The target was an HTH araC/xylS-type domain-containing protein from an Alteromonas species, or possibly one domain of that protein, with the sequence: MARPKRFNTAQDFELQLSRIIEGLIDYHSRLPELERKDIQVAQIAEKLGVSINTLRRWCQEFSGVSAREFLAIYRVEKAKLLLKSGFKSSDVAHQLAFTEHKTFSALFKRHAHKTPSNFANYLFSAETSFLLSTRNYKAIKCLE

The starting design was an 80-residue minibinder: SEGLSIEEFVEAIRNSKSLEIRMKLKFALEAAEVLYEILKERARKRGIELTEENLEKIRETVEKFLKKDLIEIYEEMEAQ

Co-folded model of the target and the binder:
């Protein structure tokens, strides 16, 4: 007897997994500093109501990466968004539920090939230069 | 190519078989929305009225940054 399908498309799975990850990040980032723990793949499986082995199989089938890599990609791409929004690297690490900044920095550098501080400074500097050099600053002086 | 519209880039990238590429698209779109709100807030703090003309200037700036992100994602997708 075939089991009922839980997910119809890769996009359905990715959306559900991203929502679970977002919820875990939100929960852990709000914990007092002494109670904070790194997000574990087992917690993701628990939220889905499946074993770690089932989660591993689904991640391979629908996303093509491990659950740990899915979490890493999500956090790094979200970190880029937060850095572009003006948050400092330490605040980004906290918001993404890292217990240590060095762990965040190492993960970010591995995926983005820049430290979080270099990434933020580069984008801020480029954005400022772009606003000053490419728009008619006389026409947008009202934005000062 | 450089001649694609934002909408054409998004459609092409959305159909990628790579999770990493699709995730980059997801957050590039969110980044554009966040940047738009940031620029509006900066204008308000400077006492700049958010007229349709000023909102369009902000939108044009945001679209330029978004399109740069989309081109980079598209090139990464094509290199795979």

The site was largely helical, with nonpolar and aromatic side chains bordered by charges. From the binder's second helix, Leu19, Met23, Phe27 and Val34 covered a strip of the target that included Phe70, Ile73, Tyr74 and Leu81. Binder residues Arg22 and Lys24 formed salt bridges with the target's Glu14 and Glu77, while Asp69, in the binder's third helix, paired with the target's Lys84. All structures and changes in binding described here came from computation, not from experiment.

The first variant was Leu19Val/Met23Leu/Val34Ile/Arg46Lys, all in the second helix. Leu19 had rested against the target's Glu14, Ser63 and Phe70, Met23 against Phe70, Ile73, Tyr74 and Glu77, and Val34 against Leu81; Arg46 had no lasting partner. The combination was predicted to be advantageous and became the current lead. In a shifted pose, Val19 added the target's Val65, Leu23 kept the nonpolar partners but left Glu77, and Ile34 stayed on Leu81, now joined by the binder's Glu30. Lys46 remained free. Branched aliphatic side chains may have fitted the strip more snugly, although no individual replacement could be credited.

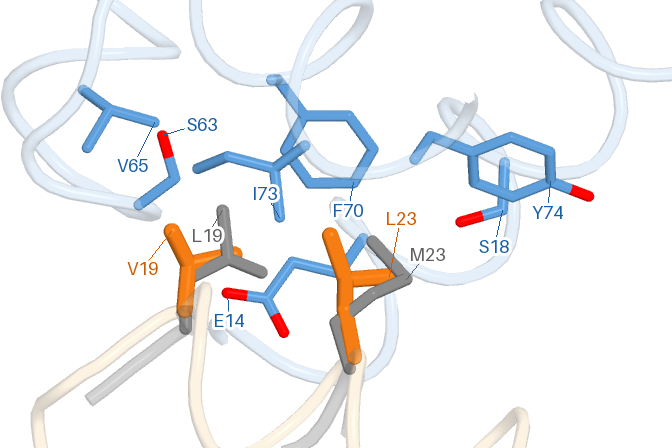
Leu19Val and Met23Leu near the target's Val65, Phe70, Ile73 and Tyr74, with old side chains in gray, new ones in orange and target residues in blue. In every panel, a dashed line is a polar contact in that particular model; the description keeps to bonds found in a majority of the models.

Leu23Asp changed the binder residue lying on the target's Phe70, Ile73 and Tyr74. It was predicted to be severely damaging, and no reliable bound arrangement emerged. Aspartate is close to leucine in shape, but burying its carboxylate against this nonpolar patch would probably cost hydration with little in return.

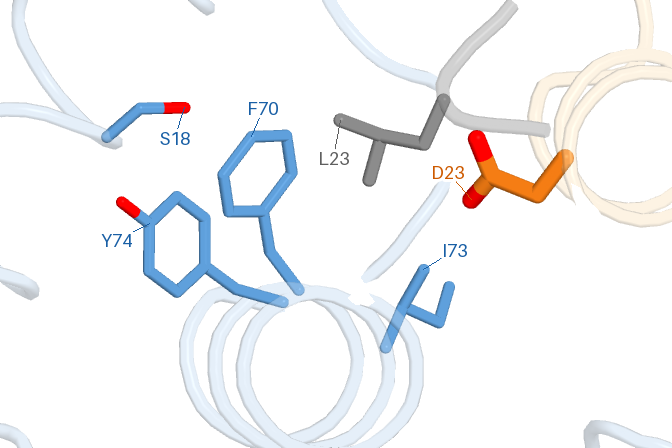
Leu23Asp with the target's Phe70, Ile73 and Tyr74.

Lys68Tyr altered a third-helix residue that had no consistent contact with the target. The replacement was predicted to be tolerated, with no clear gain, and was not kept. The tyrosine only grazed the target's Tyr122. The pose moved, bringing binder residues Lys46 and Ile58 against the target's Glu144 and Leu143, but the ring itself apparently buried too little surface to matter.

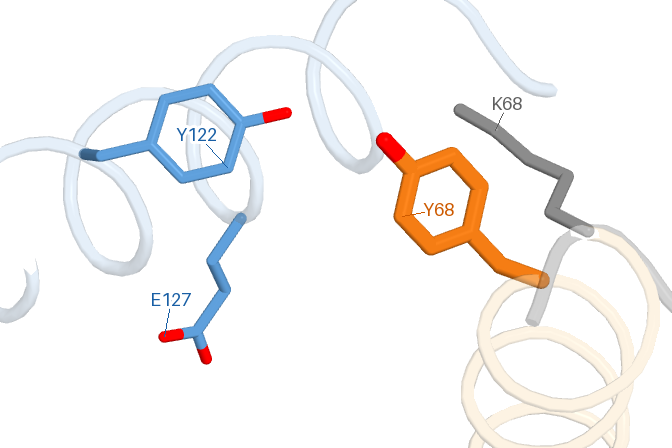
Lys68Tyr with the target's Tyr122 and Glu127.

Lys57Phe also changed a third-helix lysine without a regular partner. It was predicted to be advantageous, and this variant became the current lead. Phe57 lay against the target's Phe130, Ser133, Thr134 and Tyr137. As the binder repositioned, its Ala31 reached the target's Leu81 and its Leu35 reached Leu123 and Ala126, while its Leu23 and Lys26 left Tyr74 and its Glu30 left Leu81. The new ring probably gave the binder an anchor on a partly aromatic surface that lysine had left unused.

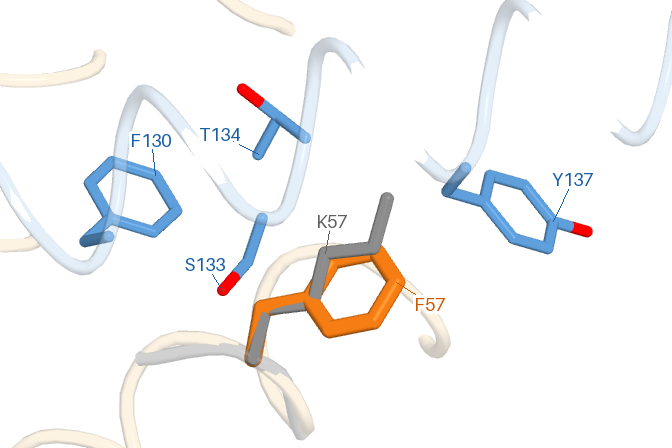
Lys57Phe with the target's Phe130, Ser133, Thr134 and Tyr137, the old binder laid onto the new pose.

Asp69Gly removed a binder side chain that formed a salt bridge with the target's Lys84 and both hydrogen-bonded to and lay against Tyr122. This was predicted to be damaging. Gly69 made no lasting contact, and the altered pose traded away other packing, including that of the binder's Leu35 on the target's Leu123. Loss of the carboxylate's interactions was the likely cause, perhaps compounded by glycine's poor support for a helix.

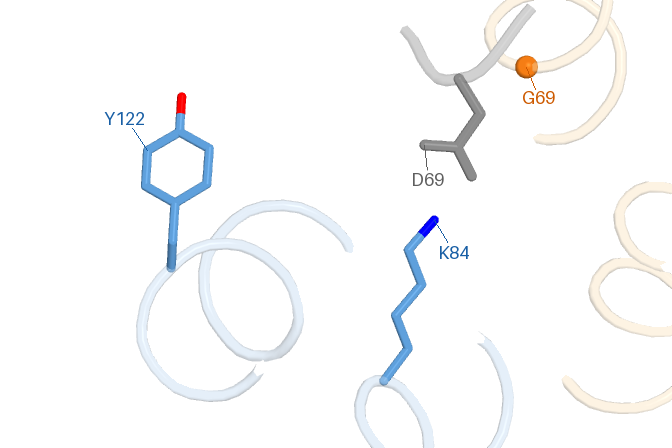
Asp69Gly with the target's Lys84 and Tyr122.

In the third helix, Thr61Tyr replaced a small residue touching the target's Ala126 and Phe130. The variant was predicted to be damaging. Tyr61 met Phe130 and Leu131 but not Ala126, and the binder shifted, its Leu35 also leaving Ala126. The ring may have been too large for a place where the helices approached closely.

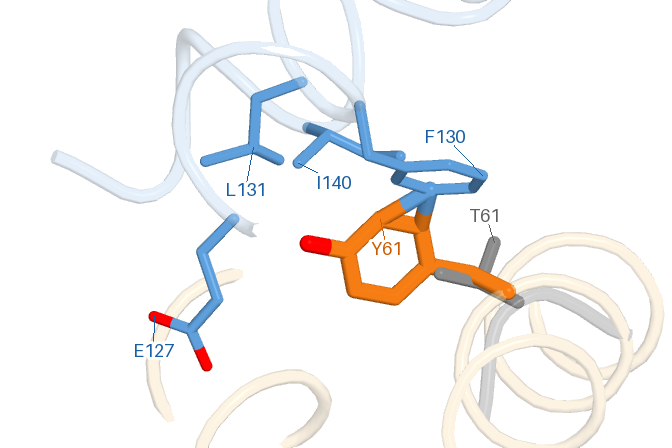
Thr61Tyr with the target's Glu127, Phe130 and Leu131, the old binder laid onto the new pose.

Asp69Gln returned to the binder aspartate that engaged the target's Lys84 and Tyr122. Here the predicted effect was strongly damaging. Glutamine hydrogen-bonded to Lys84, but the salt bridge and the Tyr122 interactions vanished, and the binder's Ala31 and Leu35 lost packing as the pose changed. Together with the glycine variant, this suggested a need for a short, negatively charged side chain. The contacts did not explain why glutamine fared worse than glycine.

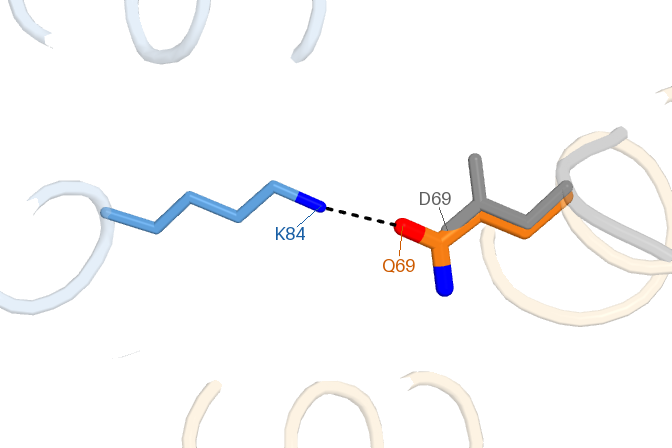
Asp69Gln with the target's Lys84, the old binder laid onto the new pose.

Glu20Asn/Arg22His/Lys26Asp/Asp69Met changed both binding helices. Glu20 had touched the target's Ile73 and sat near the like charge of Glu77, Arg22 had paired with Glu14, Lys26 had brushed Ser18 and Tyr74, and Asp69 had held Lys84 and Tyr122. The set was predicted to be severely damaging, leaving no dependable model of the complex. Removing salt-bridge partners from both helices was a plausible cause, consistent with the other results at position 69, but the blame could not be apportioned.

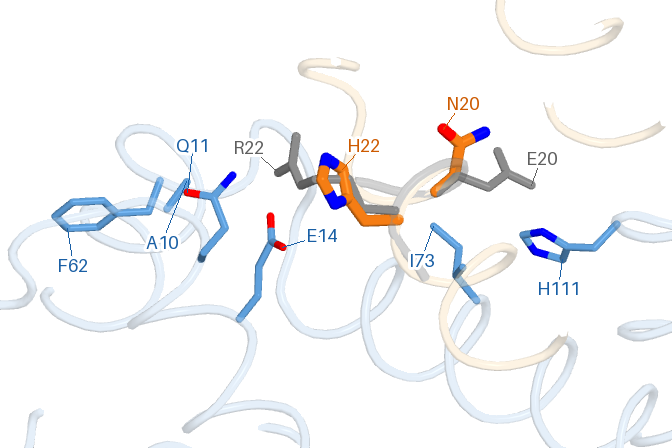
Arg22His and Glu20Asn with the target's Glu14, Phe62 and Ile73, the variant laid onto the earlier design's pose.

Glu53Ile replaced a third-helix glutamate that leaned on the target's Tyr137. It was predicted to be highly damaging. Ile53 found no steady partner, and in the shifted complex the binder's Leu35 left the target's Leu123 and Ala126, while its Ile38 also left Leu123. The branched side chain may have disturbed how the binder sat, though the local contacts hardly accounted for so large an effect.

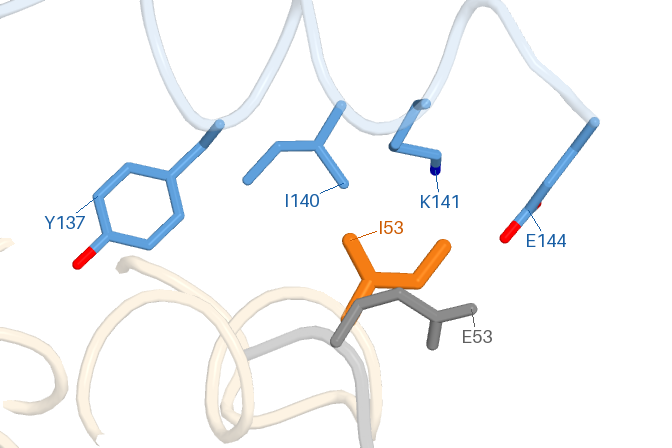
Glu53Ile with the target's Tyr137, Ile140, Lys141 and Glu144.

Arg42Met concerned a second-helix arginine that lay along the target's Leu123 and Glu127 and formed a salt bridge with the latter. The predicted outcome was damaging. Methionine touched Glu127, Phe130 and Leu131, while the binder's Asp69 lost its packing against the target's Tyr122. The new nonpolar contacts apparently did not repay the lost charge pair. Arginine can serve both purposes, packing with its stem and pairing with its tip.

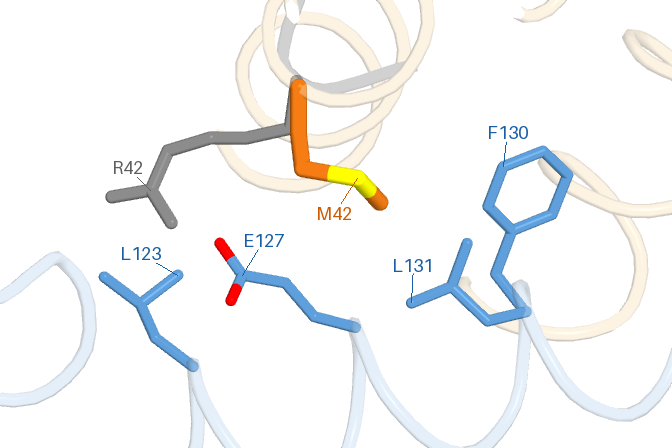
Arg42Met with the target's Leu123, Glu127, Phe130 and Leu131.

One helical turn away, Ile38Gln changed the binder residue resting on the target's Ser85 and Leu123. This replacement was predicted to be advantageous and was carried into the current lead. Glutamine retained both partners and added a hydrogen bond to the backbone of Ser85. The binder's Glu30 also returned to the target's Leu81, and its Leu35 reached Tyr122. The gain probably came from satisfying a backbone polar group without giving up packing.

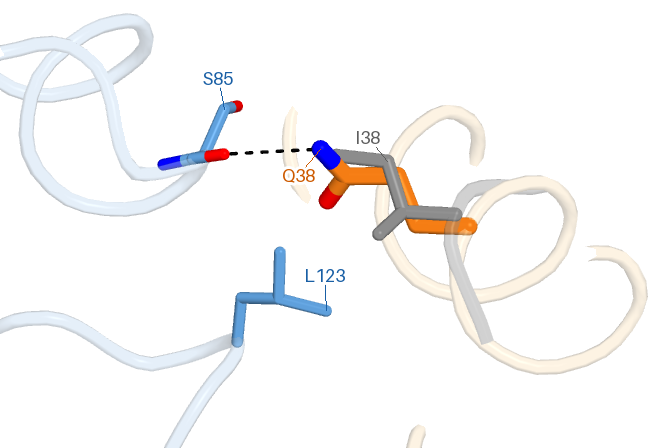
Ile38Gln with the target's Ser85 and Leu123.

Thr61Ile was made next, at a binder position that now touched only the target's Ala126. It was predicted to be tolerated, and the current lead stayed unchanged. Isoleucine kept Ala126 and extended to Ser129 and Phe130. Branched like threonine and only modestly larger, it seemed to fit the available space, although the added contact brought no evident benefit.

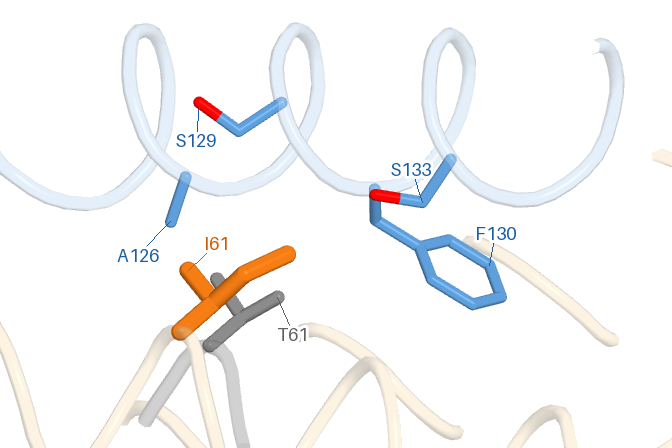
Thr61Ile with the target's Ala126, Ser129 and Phe130.

Phe27Trp enlarged the second-helix ring seated among the target's Tyr74, Glu77, Lys78 and Leu81. The change was predicted to be severely damaging. Tryptophan touched the same residues, but the pose shifted and the binder's Leu35 lost the target's Tyr122, Leu123 and Ala126. The larger ring may have levered the helix away from packing farther along, so that unchanged local partners concealed a poorer overall fit.

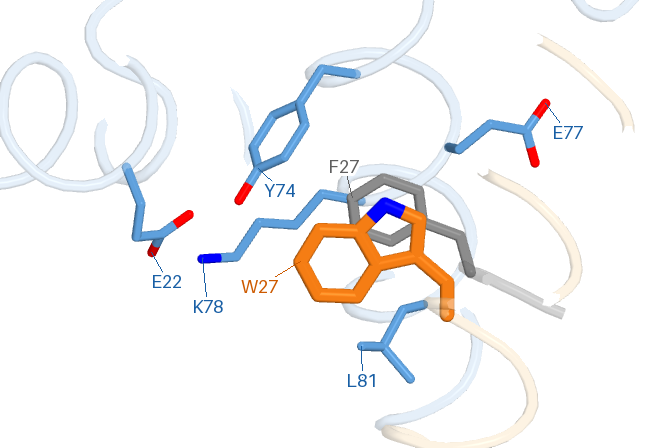
Phe27Trp with the target's Tyr74, Glu77, Lys78 and Leu81.

Thr61Tyr was then tried in the lead containing Gln38, where the threonine rested on the target's Ala126. In this setting it was predicted to be strongly damaging. Tyrosine hydrogen-bonded to the backbone of Ala126 and Glu127 and also touched Phe130 and Leu131. However, the binder moved, separating its Ala31 from the target's Leu81 and its Leu35 from Tyr122 and Ala126. As before, excess bulk seemed to cost more elsewhere than it earned locally.

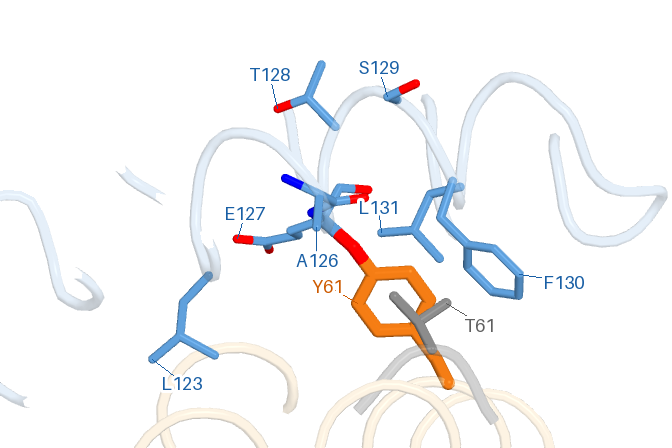
Thr61Tyr with the target's Ala126, Glu127, Phe130 and Leu131.

Leu35Tyr replaced the second-helix leucine nestled against the target's Tyr122, Leu123 and Ala126. A heavily damaging effect was predicted. Tyrosine retained only Leu123, and in the displaced binder Leu39 left the target's Ala126 and Glu127, while Ala43 left Phe130. The long, rigid ring probably could not occupy the space that suited leucine.

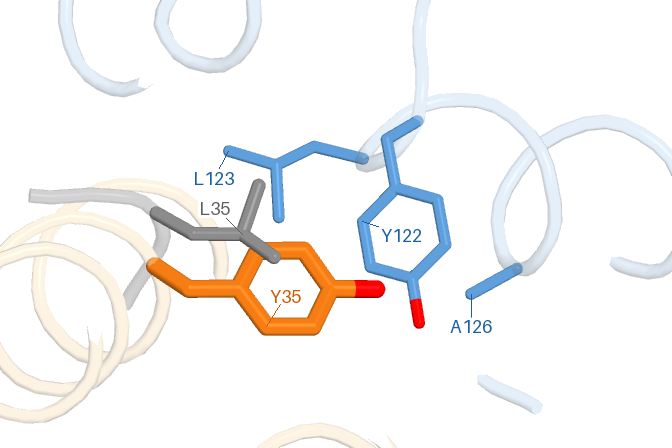
Leu35Tyr with the target's Tyr122, Leu123 and Ala126.

Phe65Asn changed a third-helix residue covering the target's Tyr122, Ser125 and Ala126. The variant was predicted to be severely damaging. Asparagine made only glancing contact with Tyr122 and Ala126, and the binder's Leu35 lost Tyr122 as well. A small polar side chain presumably left uncovered the surface that phenylalanine had buried.

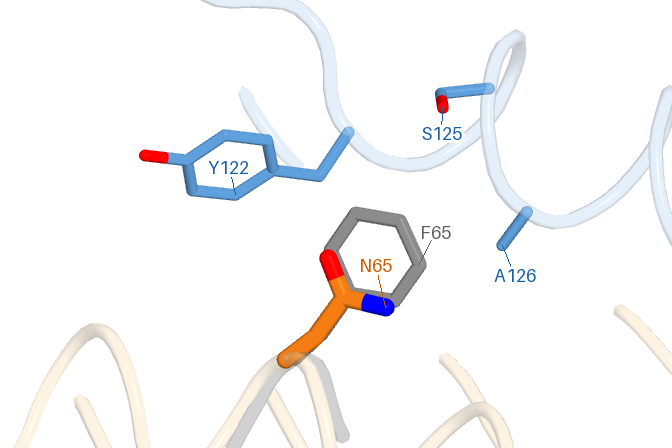
Phe65Asn with the target's Tyr122, Ser125 and Ala126.

Val19Phe/Lys46Arg/Thr61Ile/Phe65Arg altered widely separated binder positions. Val19 had touched the target's Glu14, Ser63, Val65 and Phe70; Lys46 had by now settled on Leu131; Thr61 had met Ala126; and Phe65 had covered Tyr122, Ser125 and Ala126. Together the replacements were predicted to be highly damaging. In a shifted pose, Phe19 exchanged Val65 for Ile73, Arg46 lost its partner and Ile61 moved to Leu131. Arg65 kept Tyr122 but approached the like charge of the target's Lys84. That repulsion and the lost ring were plausible causes, though not isolated from the rest; only Thr61Ile had been tried alone, with little effect.

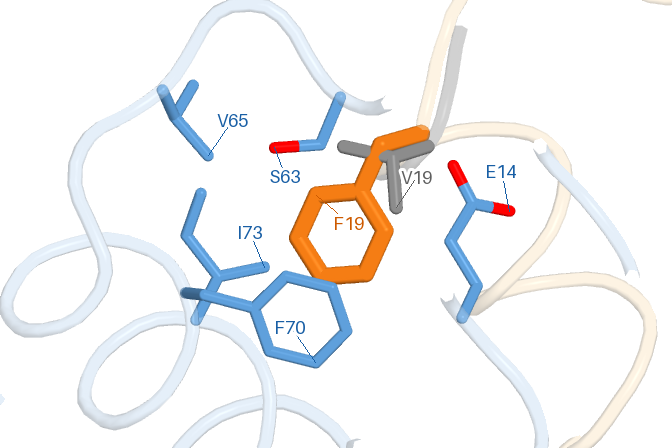
Val19Phe with the target's Glu14, Ser63, Val65, Phe70 and Ile73.

Glu53Ala shortened a third-helix residue that had no persistent target contact in the current lead. It was predicted to be tolerated and was not adopted. Alanine touched the target's Tyr137, while the binder's Leu35 lost Tyr122. The glutamate thus appeared dispensable, suggesting that the earlier penalty arose from isoleucine itself, although the two were tried in different leads.

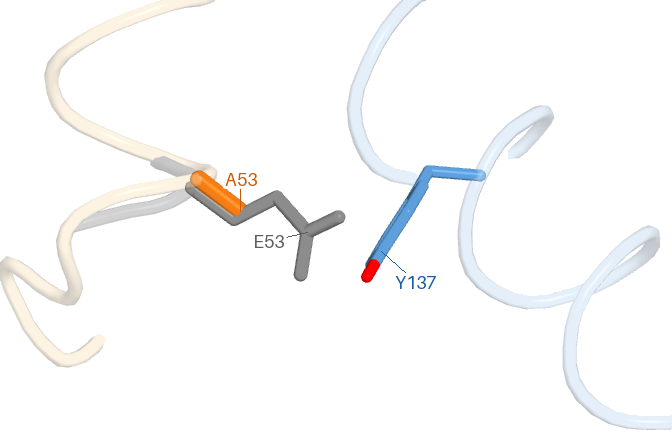
Glu53Ala with the target's Tyr137.

The best design overall carried Leu19Val/Met23Leu/Val34Ile/Ile38Gln/Arg46Lys/Lys57Phe. It was predicted to bind far better than the starting design, with a confidently modelled interface, and its sequence was: SEGLSIEEFVEAIRNSKSVEIRLKLKFALEAAEILYEQLKERARKKGIELTEENLEFIRETVEKFLKKDLIEIYEEMEAQ

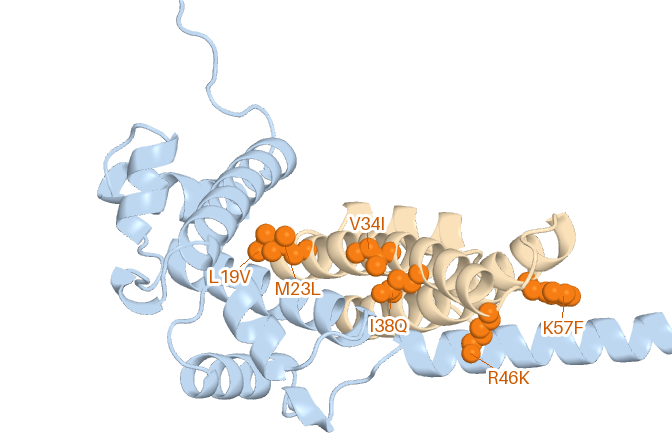
The whole final complex, with the target in pale blue, the binder in pale orange and side chains that differ from the start as orange spheres.

For this target, the predictions favored closely fitted nonpolar packing in two regions. On the strip from the target's Phe70 to Leu81, that meant leucine at binder position 23 and phenylalanine at 27, flanked by Val19 and Ile34, which were supported only as part of a group. On the target helix from Tyr122 to Thr134, it meant leucine at binder position 35, phenylalanine at 57 and 65, and a compact threonine or isoleucine at 61. The favored polar binder residues were Asp69 for the target's Lys84 and Tyr122, Arg42 for Glu127, and Gln38 for the backbone of Ser85. The salt bridges of the binder's Arg22 and Lys24 persisted but were never tested alone.

The predictions argued against a carboxylate at binder position 23, larger rings at 27, 35 or 61, isoleucine at 53, loss of the ring at 65, and loss of charge at 42 or 69. New contacts were favored when they complemented the existing fit, and generally not when they pulled the binder's Leu35 away from the target.